Researcher: A tyrosine near the tip of the target chain stands out in a mostly helical site. The target is an RNA polymerase sigma-70 region 4 domain-containing protein from Desulfosporinus, and the binder is an antibody Fv.

Target: MYDNNKIINAMEKCLNNSERTIFKARHGIESVPMTLEQLCSHFNISRDVLKSIESKVLRYLEQEEN

Starting Fv: VH: QVQLVQSGAEVKKPGSSVKVSCKASGGIFRRLDISWVRQAPGQGLEWMGWIDIVFGRINYAQKFQGRVIITADESSNTAYMELNSLKSEDTAVYYCAKLQDFTPYDPDDDLDGLIDIWGQGTMVTVSS VL: DIVLTQTPLSLPVSLGDQASISCRSSQSLLSSDGNNALHWYLQKPGQSPKLLIYKASNRASGVPDRFSGSGSGTDFTLKISRVEAEDLGVYFCSQSLDYPISTFGAGTKLELK

The predicted pose of the binder on its target:
């Protein structure tokens, strides 16, 4: 489990502005978290786009451990 | 293959608390999503809550909000569910269950939110 | 709130019979990715549930082809072409459209006459 400061730093370093907005809404950063279906409908994105966004953050976090 | 092994059966008095453990093996623990589901004798399955271990995100079913605490300890590869203020109607088998990984460690995985592996269950009996 | 209604609640059979179990959802389970977020589990006596069918019609690994799932939207069916002794137990449908929330049907007990 990564602490919130590491997660926030990762999203700021590896995501663009629109991706950060989606990531924050998904994870309840500064808001109430959305379900997957709510998020996809609200941002008009596919689940694959969300998977790509979360993968970027996760890969950044794993790379920083090494 | 991930395996989930739960703590043993417990007998509790009303008003007390129980903490059920769920030890994972055979995978990368922090990549797991774990749900807790219970089954009262002769009844169906009832979702209690969920944890996304990598991001530390937790959702509780509204029915259990304020009584349930879900945690994870990476040092022991163990998730926990604590249920407080026990009542006789809390008598049930409590399961931890692994969801298919939503975060795309496998970009071809499209089974998001699917429970695919269950622990063996923990019987909790609440009686006076 | 998504409600799953299973019918029948009890299904007595003889070995070799065909069995059919229905799951109806209060809302469409067709997700924005084009998949039906409806799954089937078998719970054998004294065991935890095990995944049988996912996304309405896909058999989980190791599940025999006598099991088939069908349906879309709100109406789903699980069929067993020839019931065997190891198939006895309780069948649950479940939805994952509201992930991380899971909702379960009440179950259908498949038992010998």
């Amino acid at each position: 489990m990564y602490d919130n400061n590491k997660i926030i730093n990762a999203m700021e370093k590896c995501l663009n502005n629109s991706e950060r907005t989606i990531f924050k809404a998904r994870h309840g950063i500064e808001s109430v978290p959305m379900t997957l279906e709510q998020l996809c409908s609200h941002f008009n994105i596919s689940r694959d786009v969300l998977k790509s966004i979360e993968s970027k953050v996760l890969r950044y976090l794993e790379q920083e451990e090494n | 293959q991930v395996q989930l092994v739960q703590s043993g059966a417990e007998v509790k008095k009303p008003g007390s608390s129980v903490k059920v453990s769920c030890k994972a093996s055979g995978g990368i623990f922090r990549r797991l999503d774990i749900s807790w589901v219970r089954q009262a004798p002769g009844q169906g399955l009832e979702w209690m809550g969920w944890i996304d271990i990598v991001f530390g995100r937790i959702n509780y079913a509204q029915k259990f909000q304020g009584r349930v605490i879900i945690t994870a300890d990476e040092s022991s590869n163990t998730a926990y569910m604590e249920l407080n203020s026990l009542k006789s109607e809390d008598t049930a088998v409590y399961y931890c269950a692994k969801l298919q990984d939503f975060t795309p460690y496998d970009p071809d995985d499209d089974l998001d939110g699917l429970i695919d592996i269950w622990g063996q269950g923990t019987m909790v009996t609440v009686s006076s | 709130d998504i409600v799953l209604t299973q019918t029948p609640l009890s299904l007595p059979v003889s070995l070799g019979d065909q069995a059919s179990i229905s799951c109806r959802s209060s809302q469409s389970l067709l997700s924005s990715d084009g998949n039906n977020a409806l799954h089937w589990y078998l719970q054998k006596p004294g065991q935890s549930p095990k995944l049988l069918i996912y996304k309405a019609s896909n058999r989980a690994s190791g599940v025999p082809d006598r099991f088939s799932g069908s349906g879309s939207g709100t109406d789903f069916t699980l069929k067993i072409s020839r019931v065997e002794a190891e198939d006895l137990g309780v069948y649950f449908c479940s939805q994952s459209l509201d992930y991380p929330i899971s909702t379960f049907g009440a179950g259908t007990k498949l038992e010998l006459k």

How do they meet?

Modeller: All structures and binding outcomes here are computed rather than measured. Numbering is sequential along each chain; binder residues carry VH or VL, and the others are the target's. That tyrosine, Tyr2, hydrogen-bonds with VH Arg30 and Val54. VH Phe55 rests against Ile7, Phe23 and His27, while the VL loops meet Leu36, Glu37 and Arg47.

Researcher: VL Ser31 grazes Glu37 and Arg47, and VL Tyr99 lies against Leu36. True or false: VL Ser31→Ile with VL Tyr99→Arg would outperform the starting design.

Modeller: False, it is predicted to underperform. Its placement is too uncertain to describe new contacts. Replacing a ring with a charge beside nonpolar Leu36 may hurt, but either mutation could be responsible.

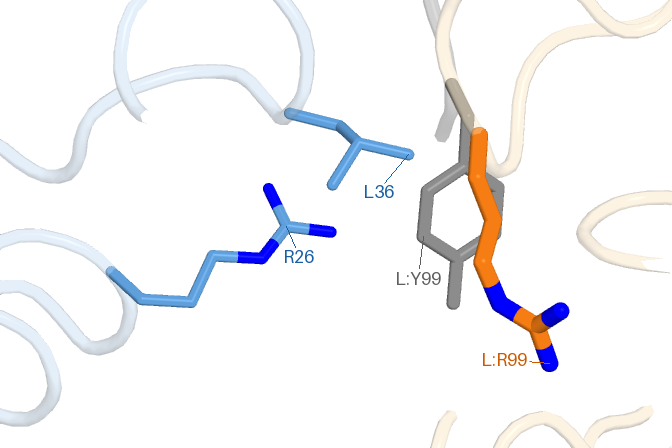
VL Tyr99→Arg, with the old side chain gray, the new one orange, and target Arg26 and Leu36 blue. The close-ups each come from a single predicted structure, whose polar contacts are dashed; the text follows the consensus of the predictions, so the two can differ.

Researcher: VH Val54 pairs backbones with Tyr2, and VL Ser32 hydrogen-bonds to Glu37. Would VH Val54→Ile with VL Ser32→Arg raise or lower binding?

Modeller: Neither; predicted binding stays about the same. VH Ile54 keeps the pairing and reaches Leu58. VL Arg32 trades the side-chain bond to Glu37 for bonds to Asn44 and the backbones of Cys40 and Ile45. Lost packing elsewhere, including VH Arg30 against Tyr2, may cancel the gains.

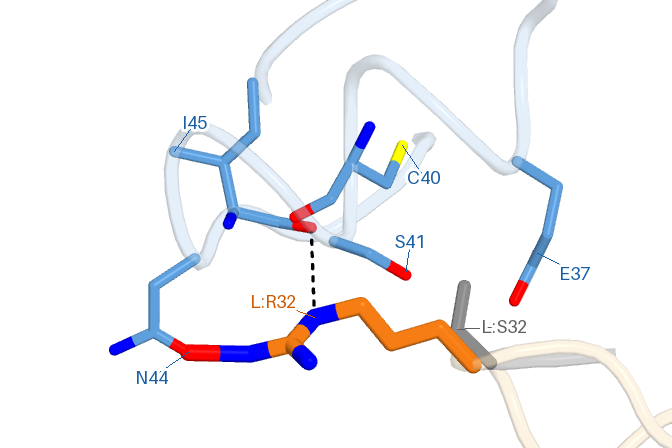
VL Ser32→Arg with target Glu37, Cys40, Asn44 and Ile45.

Researcher: Neither VL Ala37 nor VL Pro100 steadily touches the target. Is VL Ala37→Leu with VL Pro100→Asp an upgrade?

Modeller: Yes, it's a predicted upgrade, and both mutations carry forward. VL Asp100, in CDR-L3, forms a salt bridge with Arg26, while VL Leu37 only brushes Arg47. VH Phe55 also gains contact with Glu54 and Val57. The charge pairing is a plausible cause, though it isn't isolated.

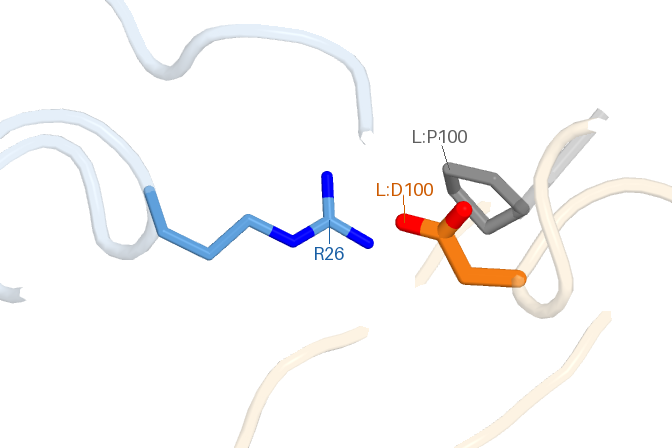
VL Pro100→Asp with target Arg26.

Researcher: In CDR-H3, VH Tyr105 now hydrogen-bonds to Ser55 through its own backbone. True or false: VH Tyr105→Asp would outperform the best design so far.

Modeller: False, the two are predicted to roughly tie, so tyrosine stays. The aspartate makes no lasting contact, which suggests that the ring adds little here.

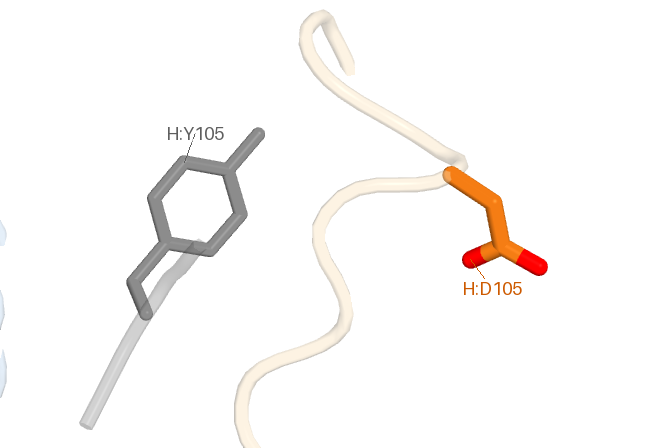
VH Tyr105→Asp, with the old binder overlaid on the new pose and no target residue near enough to draw.

Researcher: VL Ser31 now sits against Arg47. Would VL Ser31→Phe, together with VH Tyr105→Leu beside Ser55, raise or lower binding?

Modeller: Lower it, by the prediction. VH Leu105 skims Lys51 and Ser55. VL Phe31 contacts Leu36, Cys40 and Arg47, but VL Asp33 loses its hold on Arg47. The bulky ring may disturb that loop, though the leucine could also contribute.

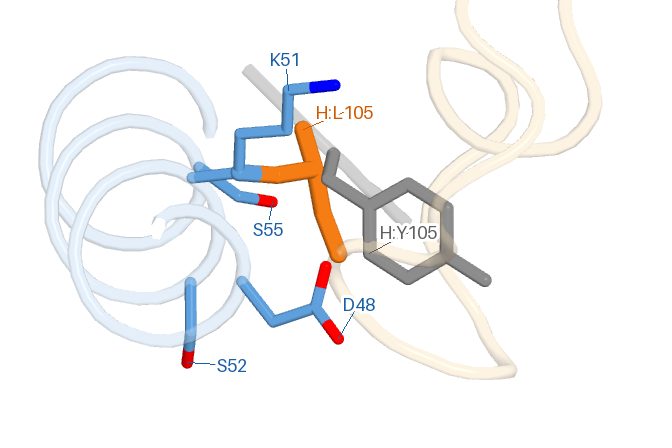
VH Tyr105→Leu with target Asp48, Lys51, Ser52 and Ser55.

Researcher: In CDR-H2, VH Val54 touches Leu58 as well as pairing with Tyr2, and VH Gly56 grazes Met1. Is VH Val54→Glu with VH Gly56→Met an upgrade?

Modeller: No, it's a modelled downgrade. VH Met56 leans on Met1, and VH Glu54 still touches Tyr2 and Leu58, but the backbone hydrogen bond disappears. A charge may suit these nonpolar neighbours poorly, or the loop may need glycine's flexibility.

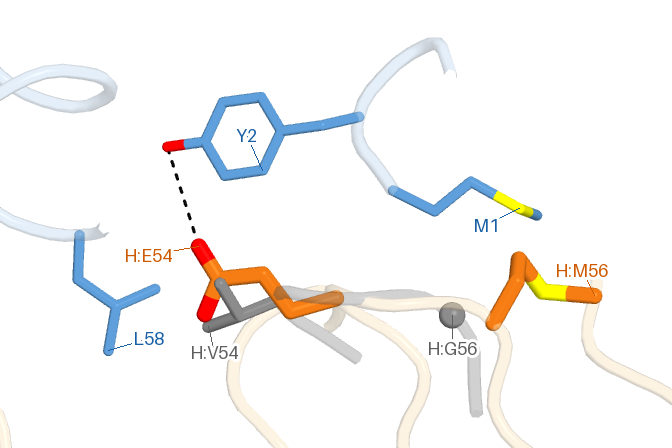
VH Val54→Glu and VH Gly56→Met with target Met1, Tyr2 and Leu58.

Researcher: VL Leu97 lies against Glu37, and its backbone bonds to Arg47. True or false: VL Leu97→Tyr would outperform the best design so far.

Modeller: False, it is expected to underperform. Tyrosine keeps both interactions, while VH Pro104 loses contact with Glu54. The contacts don't clearly explain the drop.

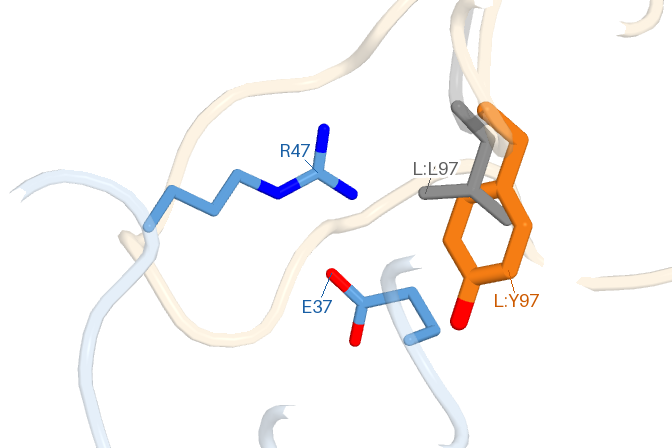
VL Leu97→Tyr with target Glu37 and Arg47.

Researcher: VH Arg57, in CDR-H2, now lies against Arg26. Would VH Arg57→Thr raise or lower binding?

Modeller: Raise it, the prediction says, and the mutation carries forward. Threonine hydrogen-bonds to His27 and nestles against it and Pro33. It probably helps by removing repulsion between the arginines and fitting a short polar group beside the histidine.

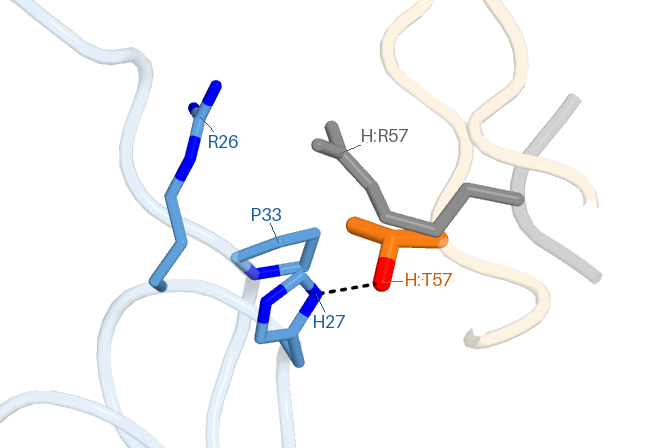
VH Arg57→Thr with target Arg26, His27 and Pro33.

Researcher: With that threonine touching His27 and Pro33, is VH Thr57→Phe an upgrade?

Modeller: No, it's a large predicted downgrade. The ring touches His27 but loses the hydrogen bond and Pro33. Nearby VH Phe55 also loses Phe23 and His27, so the added bulk seems to unseat its neighbour.

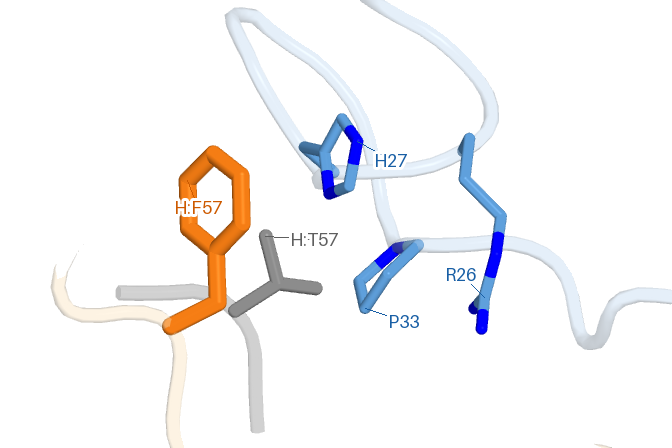
VH Thr57→Phe with target Arg26, His27 and Pro33.

Researcher: VH Tyr105 now only brushes Ser55, and VL Ser96 grazes Arg47. True or false: VH Tyr105→Ser with VL Ser96→Trp would outperform the best design so far.

Modeller: False, its computed binding is weaker. Neither new residue holds a contact, and VH Thr57 slips off Pro33. Since aspartate is tolerated at VH position 105, the bulky tryptophan is the likelier cause, though that is unproven.

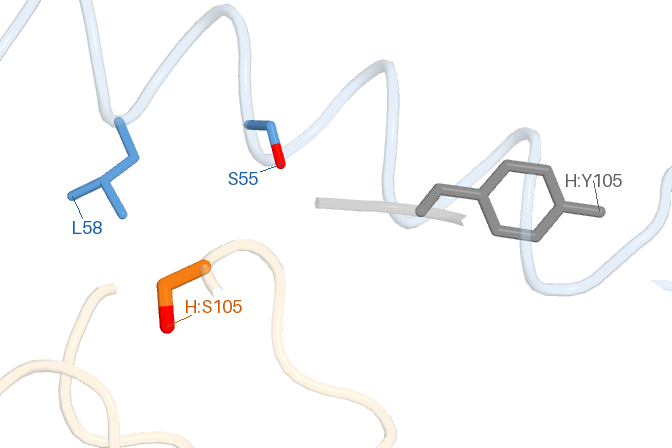
VH Tyr105→Ser with target Ser55 and Leu58, the old binder overlaid on the new pose.

Researcher: VH Arg31, in CDR-H1, forms a salt bridge with Glu62, while VH Gly113 has no stable target partner. Would VH Arg31→Lys with VH Gly113→Ser raise or lower binding?

Modeller: Neither; little change is predicted, and they aren't kept. The lysine just reaches Leu58 and Glu62, and the serine finds no partner. The pose shifts, and Arg26 loses its bridge to VL Asp100 but meets VH Trp50 and Asn59, which may compensate.

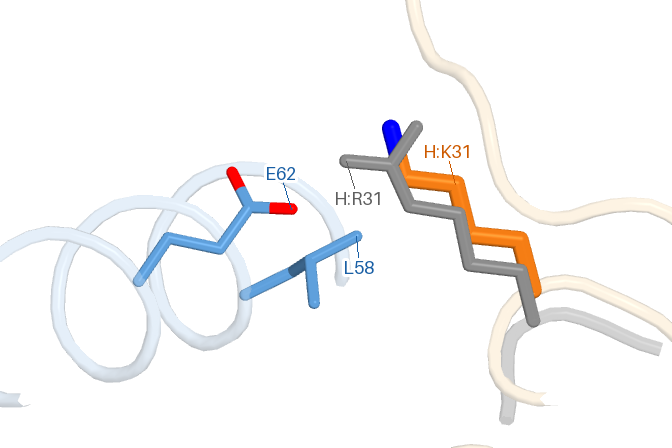
VH Arg31→Lys with target Leu58 and Glu62.

Researcher: At that same bridge to Glu62, is VH Arg31→His alone an upgrade?

Modeller: No, it's a sideways move in predicted binding, so arginine stays. Histidine hardly reaches Glu62, suggesting that this salt bridge is dispensable.

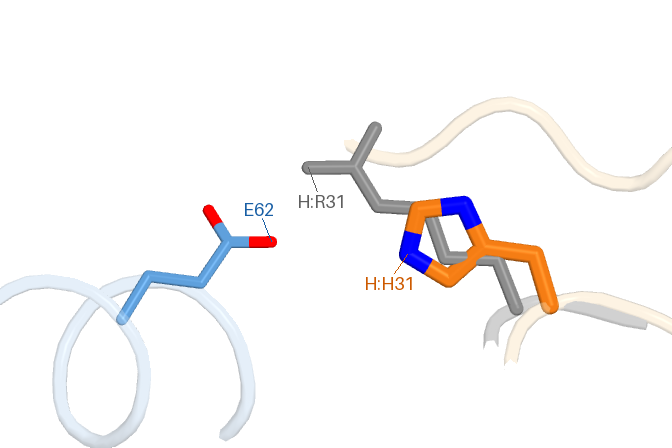
VH Arg31→His with target Glu62.

Researcher: VH Ile53 lightly touches Met1, and VH Asp112 now skims Arg47. True or false: VH Ile53→Phe with VH Asp112→Tyr would outperform the best design so far.

Modeller: False, it is predicted to fall far short. VH Phe53 presses on Met1 and VH Tyr112 grazes Lys51, but VH Arg30 loses both Tyr2 and its bridge to Glu65. New salt bridges elsewhere apparently can't offset that, and either ring could be the cause.

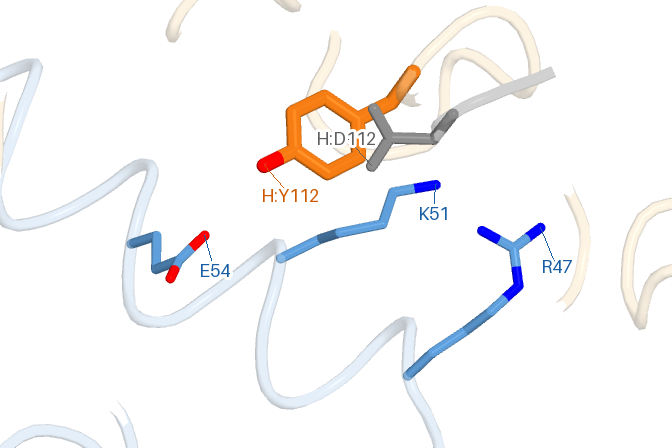
VH Asp112→Tyr with target Arg47, Lys51 and Glu54.

Researcher: VL Asp100 bridges to Arg26 and touches Thr35. Would VL Asp100→Ile, with VH Ile53→Val beside Met1, raise or lower binding?

Modeller: It is expected to lower it. VH Val53 gains a backbone hydrogen bond with Met1, while VH Arg30 loses its bond to Tyr2. VL Ile100 contacts Arg26, Thr35 and Leu36, but that packing probably can't replace the charge pairing. The valine may share responsibility.

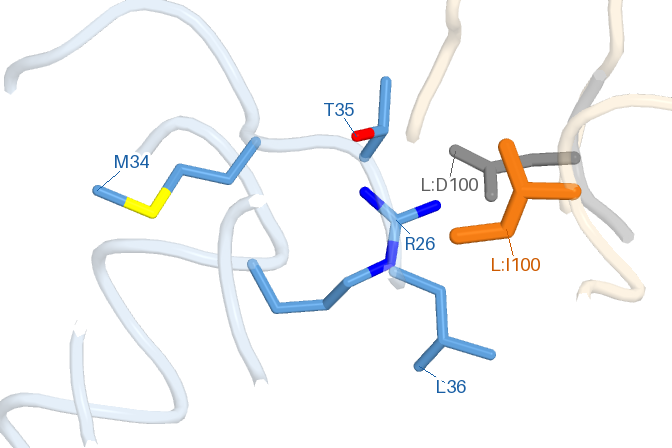
VL Asp100→Ile with target Arg26, Met34, Thr35 and Leu36.

Researcher: VL Asn36 makes no consistent target contact, and VL Asp98 touches Glu37 and bonds to its backbone. Is VL Asn36→Ser with VL Asp98→Glu an upgrade?

Modeller: Yes, it's a large predicted upgrade, and both are kept. The local contacts don't explain it: VL Ser36 has no steady partner, and VL Glu98 lies against the like-charged Glu37. Elsewhere, VH Trp50 meets Arg26 and VL Ser32 hydrogen-bonds to Asp48, so the loops may settle more favorably. Neither mutation can be credited alone.

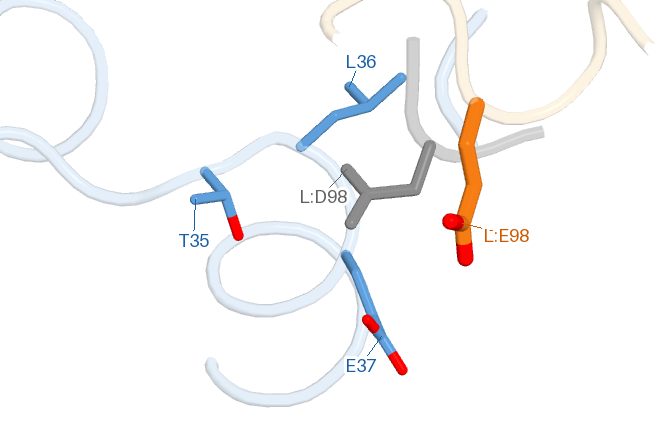
VL Asp98→Glu with target Thr35, Leu36 and Glu37.

Researcher: Which design is best overall?

Modeller: That one, which is predicted to bind far better than the start. It carries VH Arg57→Thr and VL Asn36→Ser, Ala37→Leu, Asp98→Glu and Pro100→Asp, and its interface is modelled with confidence.

Final Fv: VH: QVQLVQSGAEVKKPGSSVKVSCKASGGIFRRLDISWVRQAPGQGLEWMGWIDIVFGTINYAQKFQGRVIITADESSNTAYMELNSLKSEDTAVYYCAKLQDFTPYDPDDDLDGLIDIWGQGTMVTVSS VL: DIVLTQTPLSLPVSLGDQASISCRSSQSLLSSDGNSLLHWYLQKPGQSPKLLIYKASNRASGVPDRFSGSGSGTDFTLKISRVEAEDLGVYFCSQSLEYDISTFGAGTKLELK

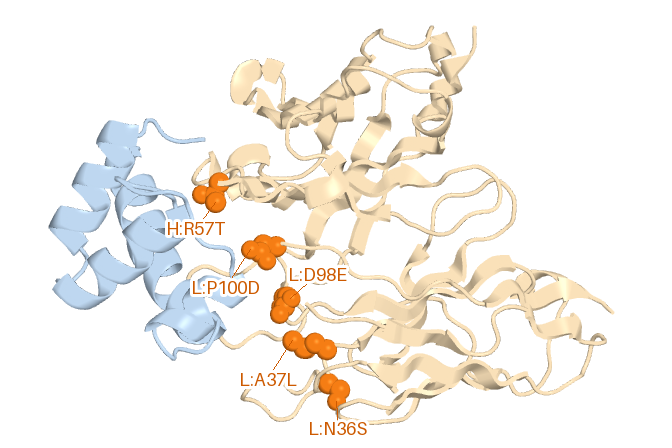
The final complex, with the target pale blue, the binder pale orange and side chains that differ from the start as orange spheres.

Researcher: What does this target want from a binder?

Modeller: The predictions favor an acid at VL position 100 facing Arg26, and a small, neutral hydrogen-bonding residue at VH position 57 beside His27. They favor keeping aromatic VH Phe55 against Ile7, Phe23 and Val57, with Tyr2 held by VH Arg30 and the backbone of a branched, nonpolar residue at VH position 54. Around Leu36, Glu37 and Arg47, the preferred design has VL Leu97, Glu98 and Tyr99, accompanied by VL Ser36 and Leu37. VH position 31 looks more forgiving.

They disfavor arginine or phenylalanine at VH position 57 and tyrosine at VL position 97. Paired mutations also suggest avoiding an acid at VH position 54 and new rings at VH positions 53 and 112 or VL positions 31 and 96. Added bulk seems a poor trade when it dislodges existing contacts.